# Designing a minibinder against a bacterial 5'-nucleotidase

Target, a bacterial 5'-nucleotidase: MKRTYVKLLTVAGLTGCFLFTSCRSAQETTARYEISKVEGNMITIDSTWDANPDKKATTVLKPYKDKVDAMMYEVIGTSEMKMDKGTPESLLSNLVASVLQEAAAQVLGKPADMGLVNMGGLRNILPKGDITVGAVFEILPFENSLCVLTMKGTDMKRLFKAIASLHGEGVSGIRLEINKKGELLNATIGGKPVVDDQLYTVATIDYLADGNGRMDAFLQAEKRECPEDATLRGLFLDYVRKQTAEGKIITSKLDGRITVK

Starting binder: SRRQRRRIRAILAAAREVHAELQPLYNRHPDDDDISSAALQAMYLYFIVEAVVPDDLSEEELEEIIEALEEELEEIEEALEELKERHR

Predicted starting complex, target first:
């Protein structure tokens, strides 16, 4: 069921392997990916480990850890640039929000009017070059579900004011102008003014759809649809694999989705 | 054995529960990297459990694996409790 879908895509221990190299204080703490992996067996002296009572348990699990590592090291695509998160908008948040917006088609038969992801939900950068399964797990370590909300324009305006108060979040399909105090100055959806009585669709994650992260406006949605087997992490993995199968590299841009005046 | 398979399923469920319990902590304390690290460790553990194929193993081999998995589970459960206390 849910686990079967997740099992193909859900291997995160590689994060620990990369964090392992960054957490190594005694050795090299950066950049030297898995030279340390080869030399990680070179913890300096085996005889100094005779006081380690867990040596047998570590050996017993190694074949299974290696299988998980192999899944995590799978390269699924290529990123044109390094992407990080940041307010008011960023390369990574723009990309992830756009993936949510497009993925709403599985619910709506077309993209949502807007995508939304919180900056705090993006836990690591996307490096330039090879994109591994493990890199995606480091960015998205939790299993948040896609949720599609149908909302009136008045509730969309409340949502936008909340985003402004946070000085930005990951969005797609909209443009916001905000000031340095976190006040909303202007908003458009699909290049048009917000119409109070019109219904709009927002693709987001269950955490935000529940009203967390100041997104209380979602609690007034006319409709909420959260497909059972659609997680943001799974959708992002599928997106990367699909782009790669079409001969494309993964890219993003800053295009003024949220501007501070 | 049936008992061994039951223990494996219990370990899997417990590791997933640790991961799930870390999510509200992460949401309230996004700057504490130990929460994200613990979540990834818990996720790594339940992927390891899923990689075990009991039918390929003797009962003695499977017992050793189960005991090792229980040690790993105890470690992530302790990490969860420490993080809960830190942010109480």
């Amino acid at each position: 069921m849910k686990r079967t879908y997740v099992k193909l895509l859900t291997v995160a221990g590689l994060t620990g392997c990369f964090l392992f190299t960054s957490c190594r204080s005694a050795q090299e703490t950066t950049a030297r990916y898995e030279i340390s992996k080869v030399e990680g067996n070179m913890i300096t002296i085996d005889s100094t480990w005779d006081a380690n009572p867990d040596k047998k348990a570590t050996t017993v699990l190694k074949p299974y850890k290696d299988k998980v590592d192999a899944m995590m090291y799978e390269v699924i695509g290529t990123s044109e640039m390094k992407m990080d998160k940041g307010t008011p908008e960023s390369l990574l948040s723009n990309l992830v929000a756009s993936v949510l917006q497009e993925a709403a088609a599985q619910v709506l038969g077309k993209p949502a009017d807007m995508g939304l992801v919180n900056m705090g939900g993006l836990r690591n950068i996307l490096p330039k070059g090879d994109i591994t399964v493990g890199a995606v797990f480091e960015i998205l370590p939790f299993e948040n579900s896609l949720c599609v909300l149908t909302m009136k324009g008045t509730d969309m305006k409340r949502l936008f004011k909340a985003i402004a108060s946070l000085h930005g979040e990951g969005v797609s399909g909209i443009r916001l102008e905000i000031n340095k105090k976190g006040e909303l100055l202007n908003a458009t959806i699909g290049g048009k003014p917000v119409v109070d009585d019109q219904l709009y669709t927002v693709a987001t994650i269950d955490y935000l759809a529940d009203g967390n992260g100041r997104m209380d406006a979602f609690l007034q949605a006319e409709k909420r649809e959260c497909p059972e087997d659609a997680t943001l992490r799974g959708l992002f993995l599928d997106y990367v694999r699909k782009q790669t199968a079409e001969g494309k590299i993964i890219t993003s841009k800053l295009d003024g989705r949220i501007t501070v005046k | 054995s049936r008992r061994q398979r039951r223990r494996i399923r219990a370990i899997l469920a417990a590791a997933r529960e640790v991961h799930a319990e870390l999510q509200p902590l992460y949401n309230r304390h996004p700057d504490d990297d130990d929460i994200s690290s613990a979540a990834l460790q818990a996720m790594y553990l339940y992927f390891i459990v899923e990689a075990v194929v009991p039918d390929d193993l003797s009962e003695e081999e499977l017992e050793e694996i189960i005991e090792a998995l229980e040690e790993e589970l105890e470690e992530i459960e302790e990490a969860l409790e420490e993080l809960k206390e830190r942010h109480r």

All structures and binding outcomes here are computed predictions, not measurements.

1. Against the starting binder, Asn27→Met/Pro54→Glu/Glu64→Lys is predicted to give a better binder. Met27 keeps the contact with target Tyr207, and its nonpolar chain may suit that ring better than an amide does. Position 54 stays off the target, and Lys64 loosens the contact with target Val60. The pose shifts, bringing binder Asp55 into a hydrogen bond with target Tyr64. No single mutation can be credited, and all three enter the template, the best design so far.

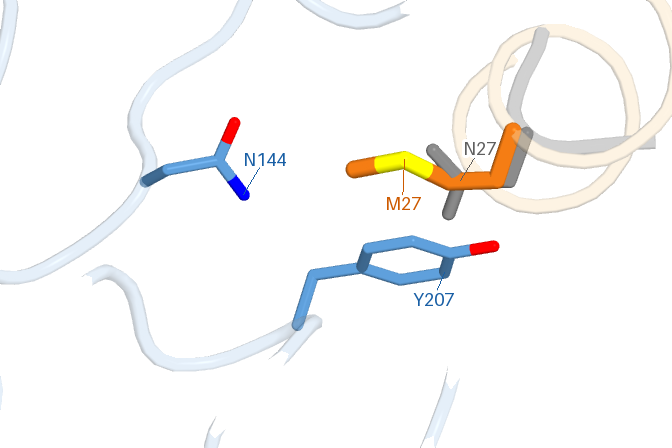
Asn27→Met, with the old side chain in gray laid onto the new pose, the new one in orange, and target Asn144 and Tyr207 in blue. The close-ups each come from a single predicted structure, whose polar contacts are dashed; a bond that most other predictions lack is treated as absent in the text.

2. Given Tyr26→Trp/Leu40→Gln, the variant is expected to fall short of the template. Trp26 lacks the tyrosine's hydrogen bonds to target Gly121 and Arg123, and Gln40 leaves the patch that leucine covers at target Phe137, Glu138 and Pro141. The bulkier ring, the lost nonpolar packing, or both may be responsible.

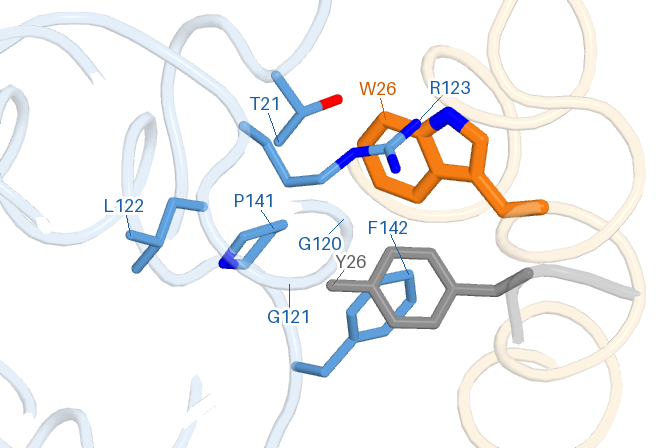
Tyr26→Trp with target Gly121, Arg123, Pro141 and Phe142.

3. With Tyr44→Met/Phe47→Trp, modelled binding ends up worse. Met44 still touches target Val68 but gives up hydrogen bonds to target Asp69 and the Lys65 backbone. Trp47 keeps target Val68, Met72 and Phe137 but loses Met71, so the larger ring may fit this hydrophobic patch less well.

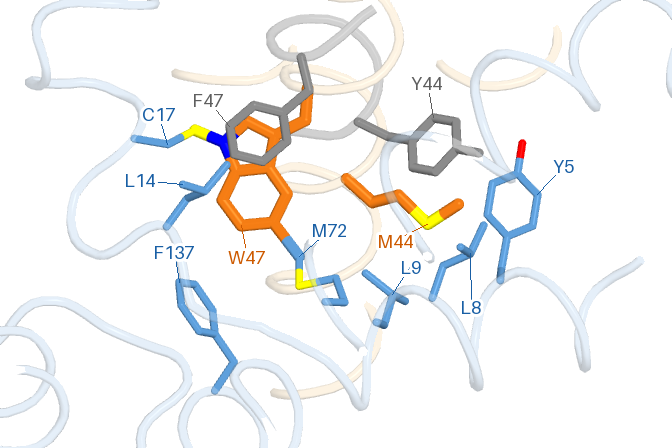
Tyr44→Met/Phe47→Trp with target residues including Met72 and Phe137.

4. Gln23→Leu/Tyr44→Asn is predicted to leave binding about unchanged, so the template stays. Leu23 rests against target Phe142 as glutamine does, while Asn44 loses the tyrosine's hydrogen bonds and only grazes target Val68 and Met72. Either binder Tyr44 matters less than its contacts suggest, or Leu23 compensates.

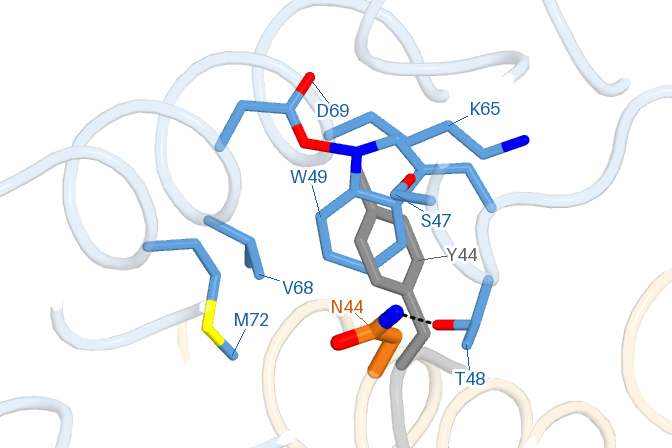
Tyr44→Asn with target Trp49, Lys65, Val68, Asp69 and Met72.

5. Given Ala39→Gly/Glu50→Ile/Ile65→Met, the variant is expected to roughly equal the template, and it is not kept. Gly39 nearly loses target Phe142, Ile50 finds target Leu9, and Met65 covers the same target Val60, Leu61 and Tyr64 as isoleucine. That surface seems to accept either hydrophobic shape.

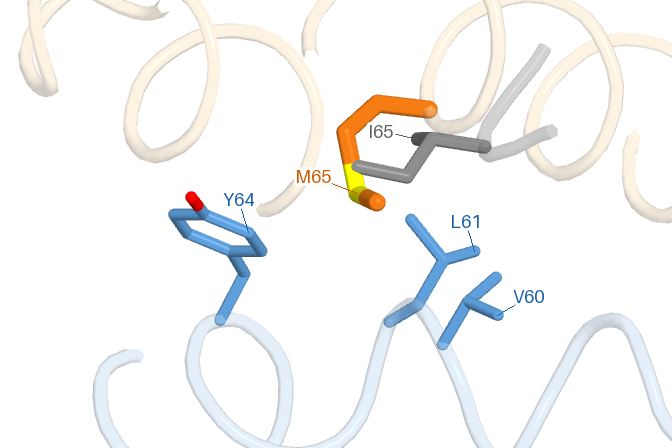
Ile65→Met with target Val60, Leu61 and Tyr64.

6. With Pro30→Tyr/Tyr44→Val/Phe47→Ser, computed binding ends up far worse. Tyr30 loses proline's contact with target Gly120, Val44 leaves the tyrosine's site, and Ser47 retains only target Val68. Taking a ring away from target Met71, Met72 and Phe137 is a plausible cost, though the mutations cannot be separated.

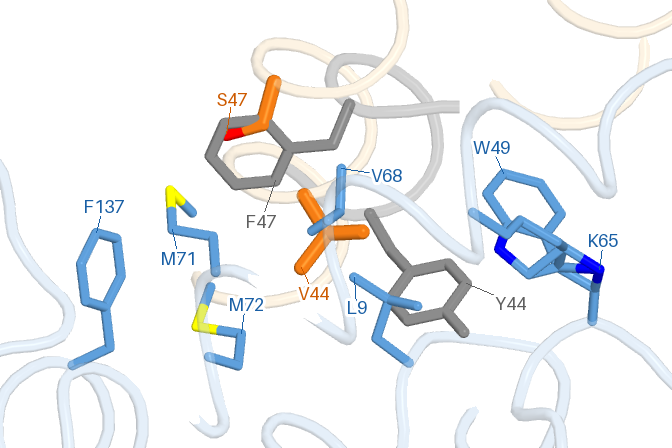
Tyr44→Val/Phe47→Ser with target Trp49, Val68, Met71, Met72 and Phe137.

7. Against the template, Asp55→Val/Glu72→Asn is predicted to make little difference, and neither mutation is kept. Val55 cannot hydrogen-bond to target Tyr64 through its side chain, and Asn72 trades a salt bridge with target Lys65 for contact with target Trp49. These polar links may be dispensable, or new packing elsewhere may offset their loss.

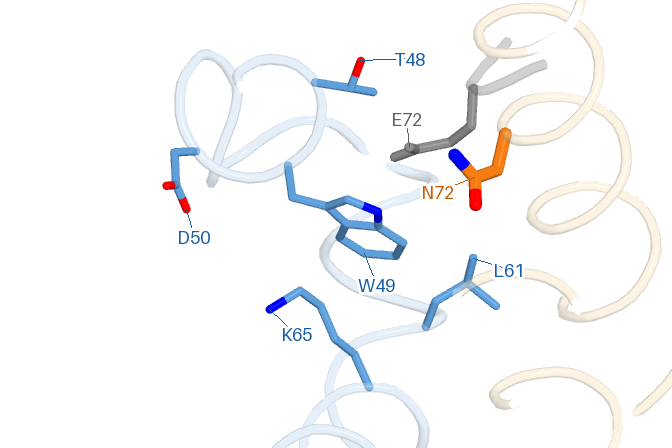
Glu72→Asn with target Trp49, Leu61 and Lys65.

8. Given Arg16→Pro/Asp33→Leu/Ala51→Lys, binding is expected to fall below the template's. Positions 16 and 33 make no lasting target contact before or after, while Lys51 keeps target Tyr64 and also meets target Lys67. Repulsion between the lysines could hurt, as could a proline within the binder's first helix.

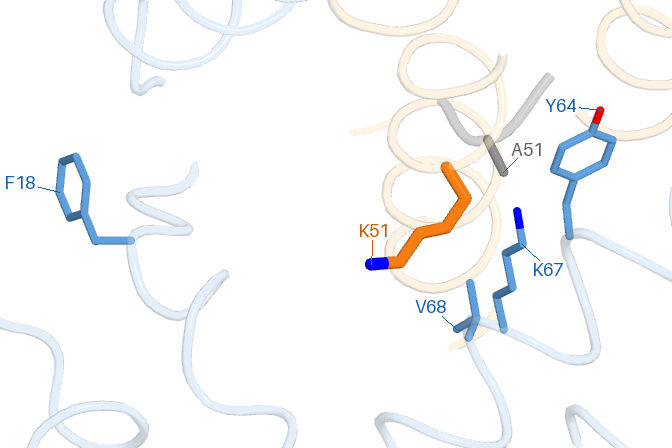
Ala51→Lys with target Tyr64, Lys67 and Val68.

9. As for Pro30→Glu/Tyr44→Ser, predicted binding ends up worse. Glu30 adds a salt bridge to target Lys85 and a hydrogen bond to the target Gly120 backbone, but Ser44 holds none of the tyrosine's contacts. Since step 4 tolerates a small polar residue at 44, the loss of proline's rigidity in the binder loop may contribute.

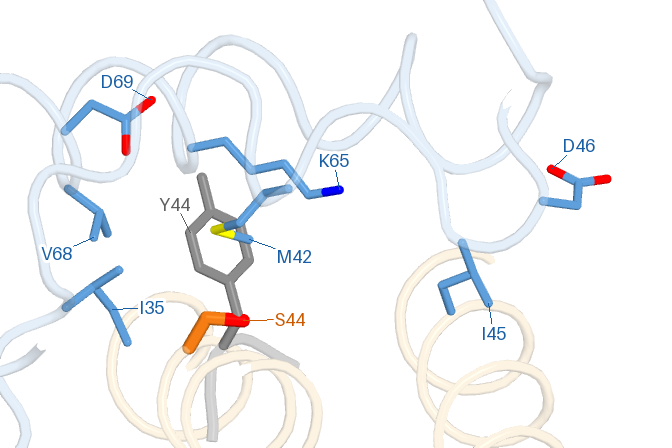
Tyr44→Ser with target Lys65, Val68 and Asp69.

10. Asp33→Leu/Ala39→Gln/Ala51→Ile is predicted to give a far poorer binder. Leu33 stays off the target, Gln39 still meets target Phe142, and Ile51 touches target Lys67 as well as Tyr64. The pose shifts, and binder Leu40 loses target Phe137. Larger side chains may wedge the surfaces apart where alanine lets them sit close.

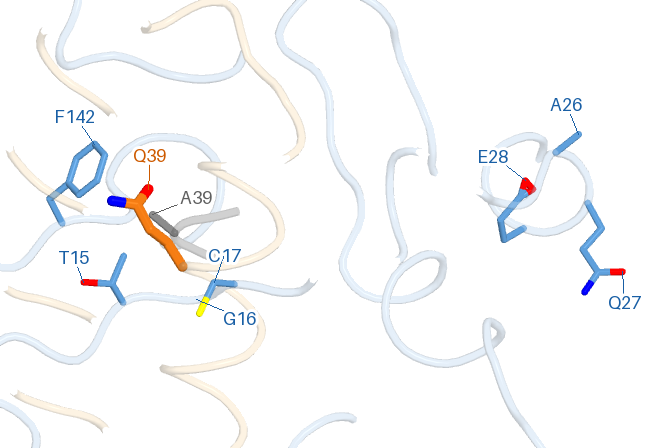
Ala39→Gln with target residues including Phe142.

11. Given Leu40→Glu/Leu45→Asn/Ala68→Ser, the variant is expected to fall far short of the template. Glu40 abandons target Phe137, Glu138 and Pro141, plausibly because a carboxylate suits neither nonpolar nor acidic neighbors. Ser68 keeps alanine's contacts. Position 45 has no stable target contact, so any effect there is probably on the binder's fold.

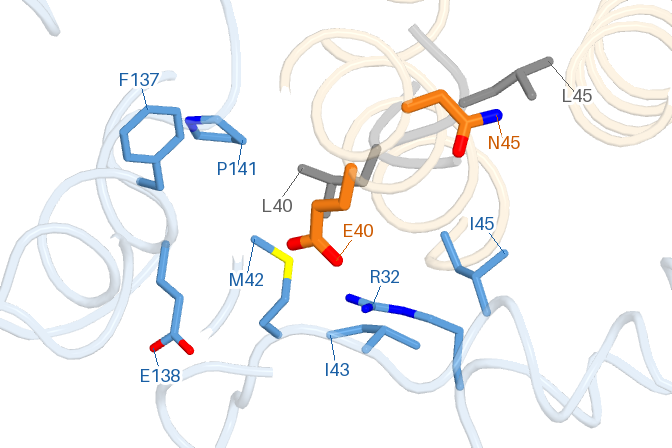
Leu40→Glu/Leu45→Asn with target Met42, Phe137, Glu138 and Pro141.

12. With Glu50→Asn/Glu71→Asp, modelled binding ends up about as before, and the template stays. Position 50 loses a faint contact with target Tyr5, and position 71 still only brushes target Ala57. Both appear peripheral.

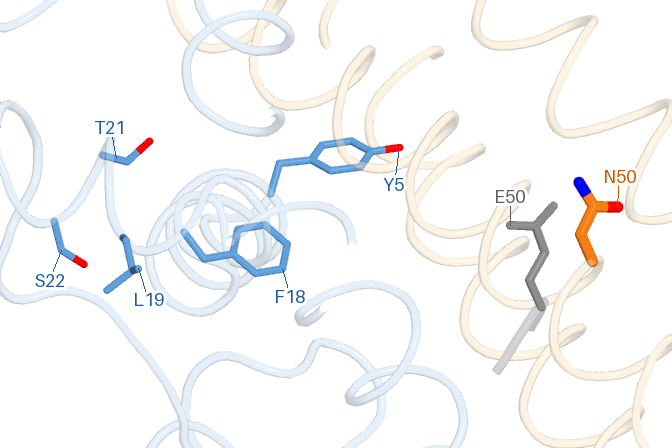
Glu50→Asn with target residues including Tyr5.

13. Against the template, Gln23→Lys/Ile48→Val is predicted to give a better binder. Lys23 keeps target Phe142 and adds a hydrogen bond to the target Glu143 backbone, as suits a long aliphatic chain ending in an amine. The smaller Val48 touches target Val68 as well as Lys65. Either could help, and both join the template.

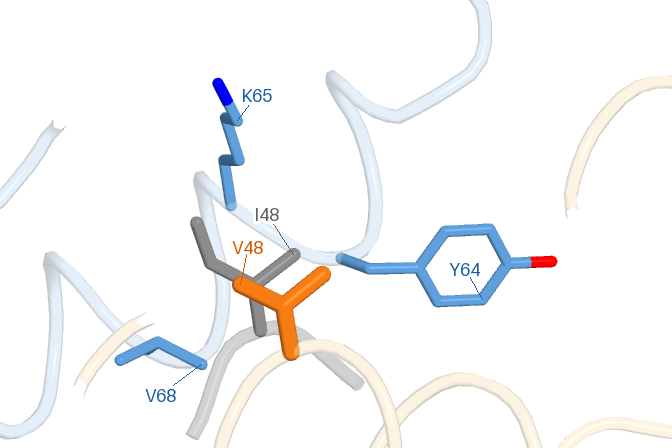
Ile48→Val with target Tyr64, Lys65 and Val68.

14. Given Arg16→Lys/Tyr26→Gly, the variant is expected to surpass the template. Position 16 remains off the target. Gly26 gives up the tyrosine's side-chain contacts with target Gly121, Arg123 and Phe142, but keeps the backbone hydrogen bond to Arg123. Binder His19, Met43 and Phe47 gain target Glu143, Pro141 and Met72, respectively, so removing the ring may let the helices settle more favorably. Both mutations are kept.

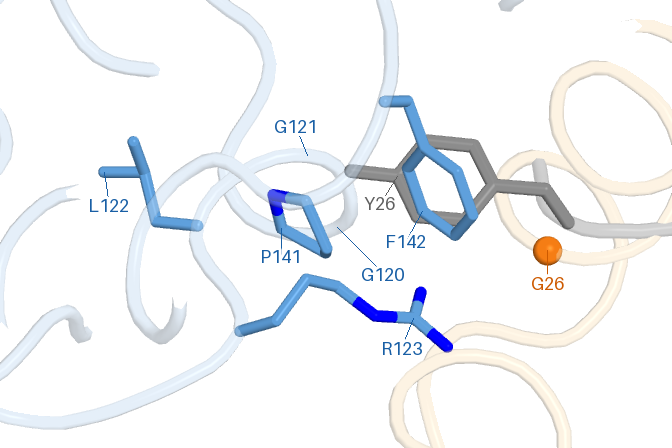
Tyr26→Gly with target Gly121, Arg123 and Phe142.

The best design comes from step 14 and carries Arg16→Lys/Gln23→Lys/Tyr26→Gly/Asn27→Met/Ile48→Val/Pro54→Glu/Glu64→Lys. It is predicted to bind far better than the starting binder, with a confidently modelled interface.

Final binder: SRRQRRRIRAILAAAKEVHAELKPLGMRHPDDDDISSAALQAMYLYFVVEAVVEDDLSEEELEKIIEALEEELEEIEEALEELKERHR

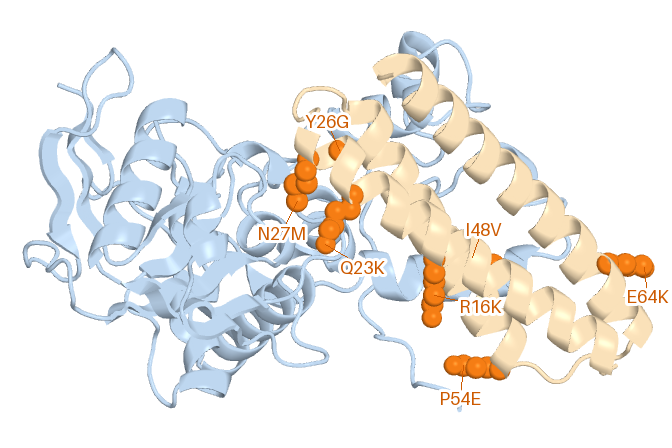
The final complex, with the target pale blue, the binder pale orange, and side chains that differ from the start as orange spheres.

The predictions favor a binder that covers two target surfaces. At the target loops, binder His19, Lys23, Met27 and Ala39 surround target Phe142, while the binder backbone and Ser36 hydrogen-bond to target Arg123. The favored combination has lysine at 23, which finally reaches target Asn144 and Asp206, glycine at 26, and methionine at 27 against target Tyr207. Along the target helices, it has hydrophobic Leu40 and Phe47 around target Phe137, valine at 48 against target Val68, and isoleucine or methionine at 65 against target Val60 and Tyr64. Binder Tyr44 hydrogen-bonds to target Asp69, although one variant does about as well without it.

The predictions disfavor variants with polar residues at binder position 40, replacements for Phe47 or Pro30, side chains larger than alanine at 39 or 51, or proline at 16. Each of these lessons is an inference from mutations made in combination.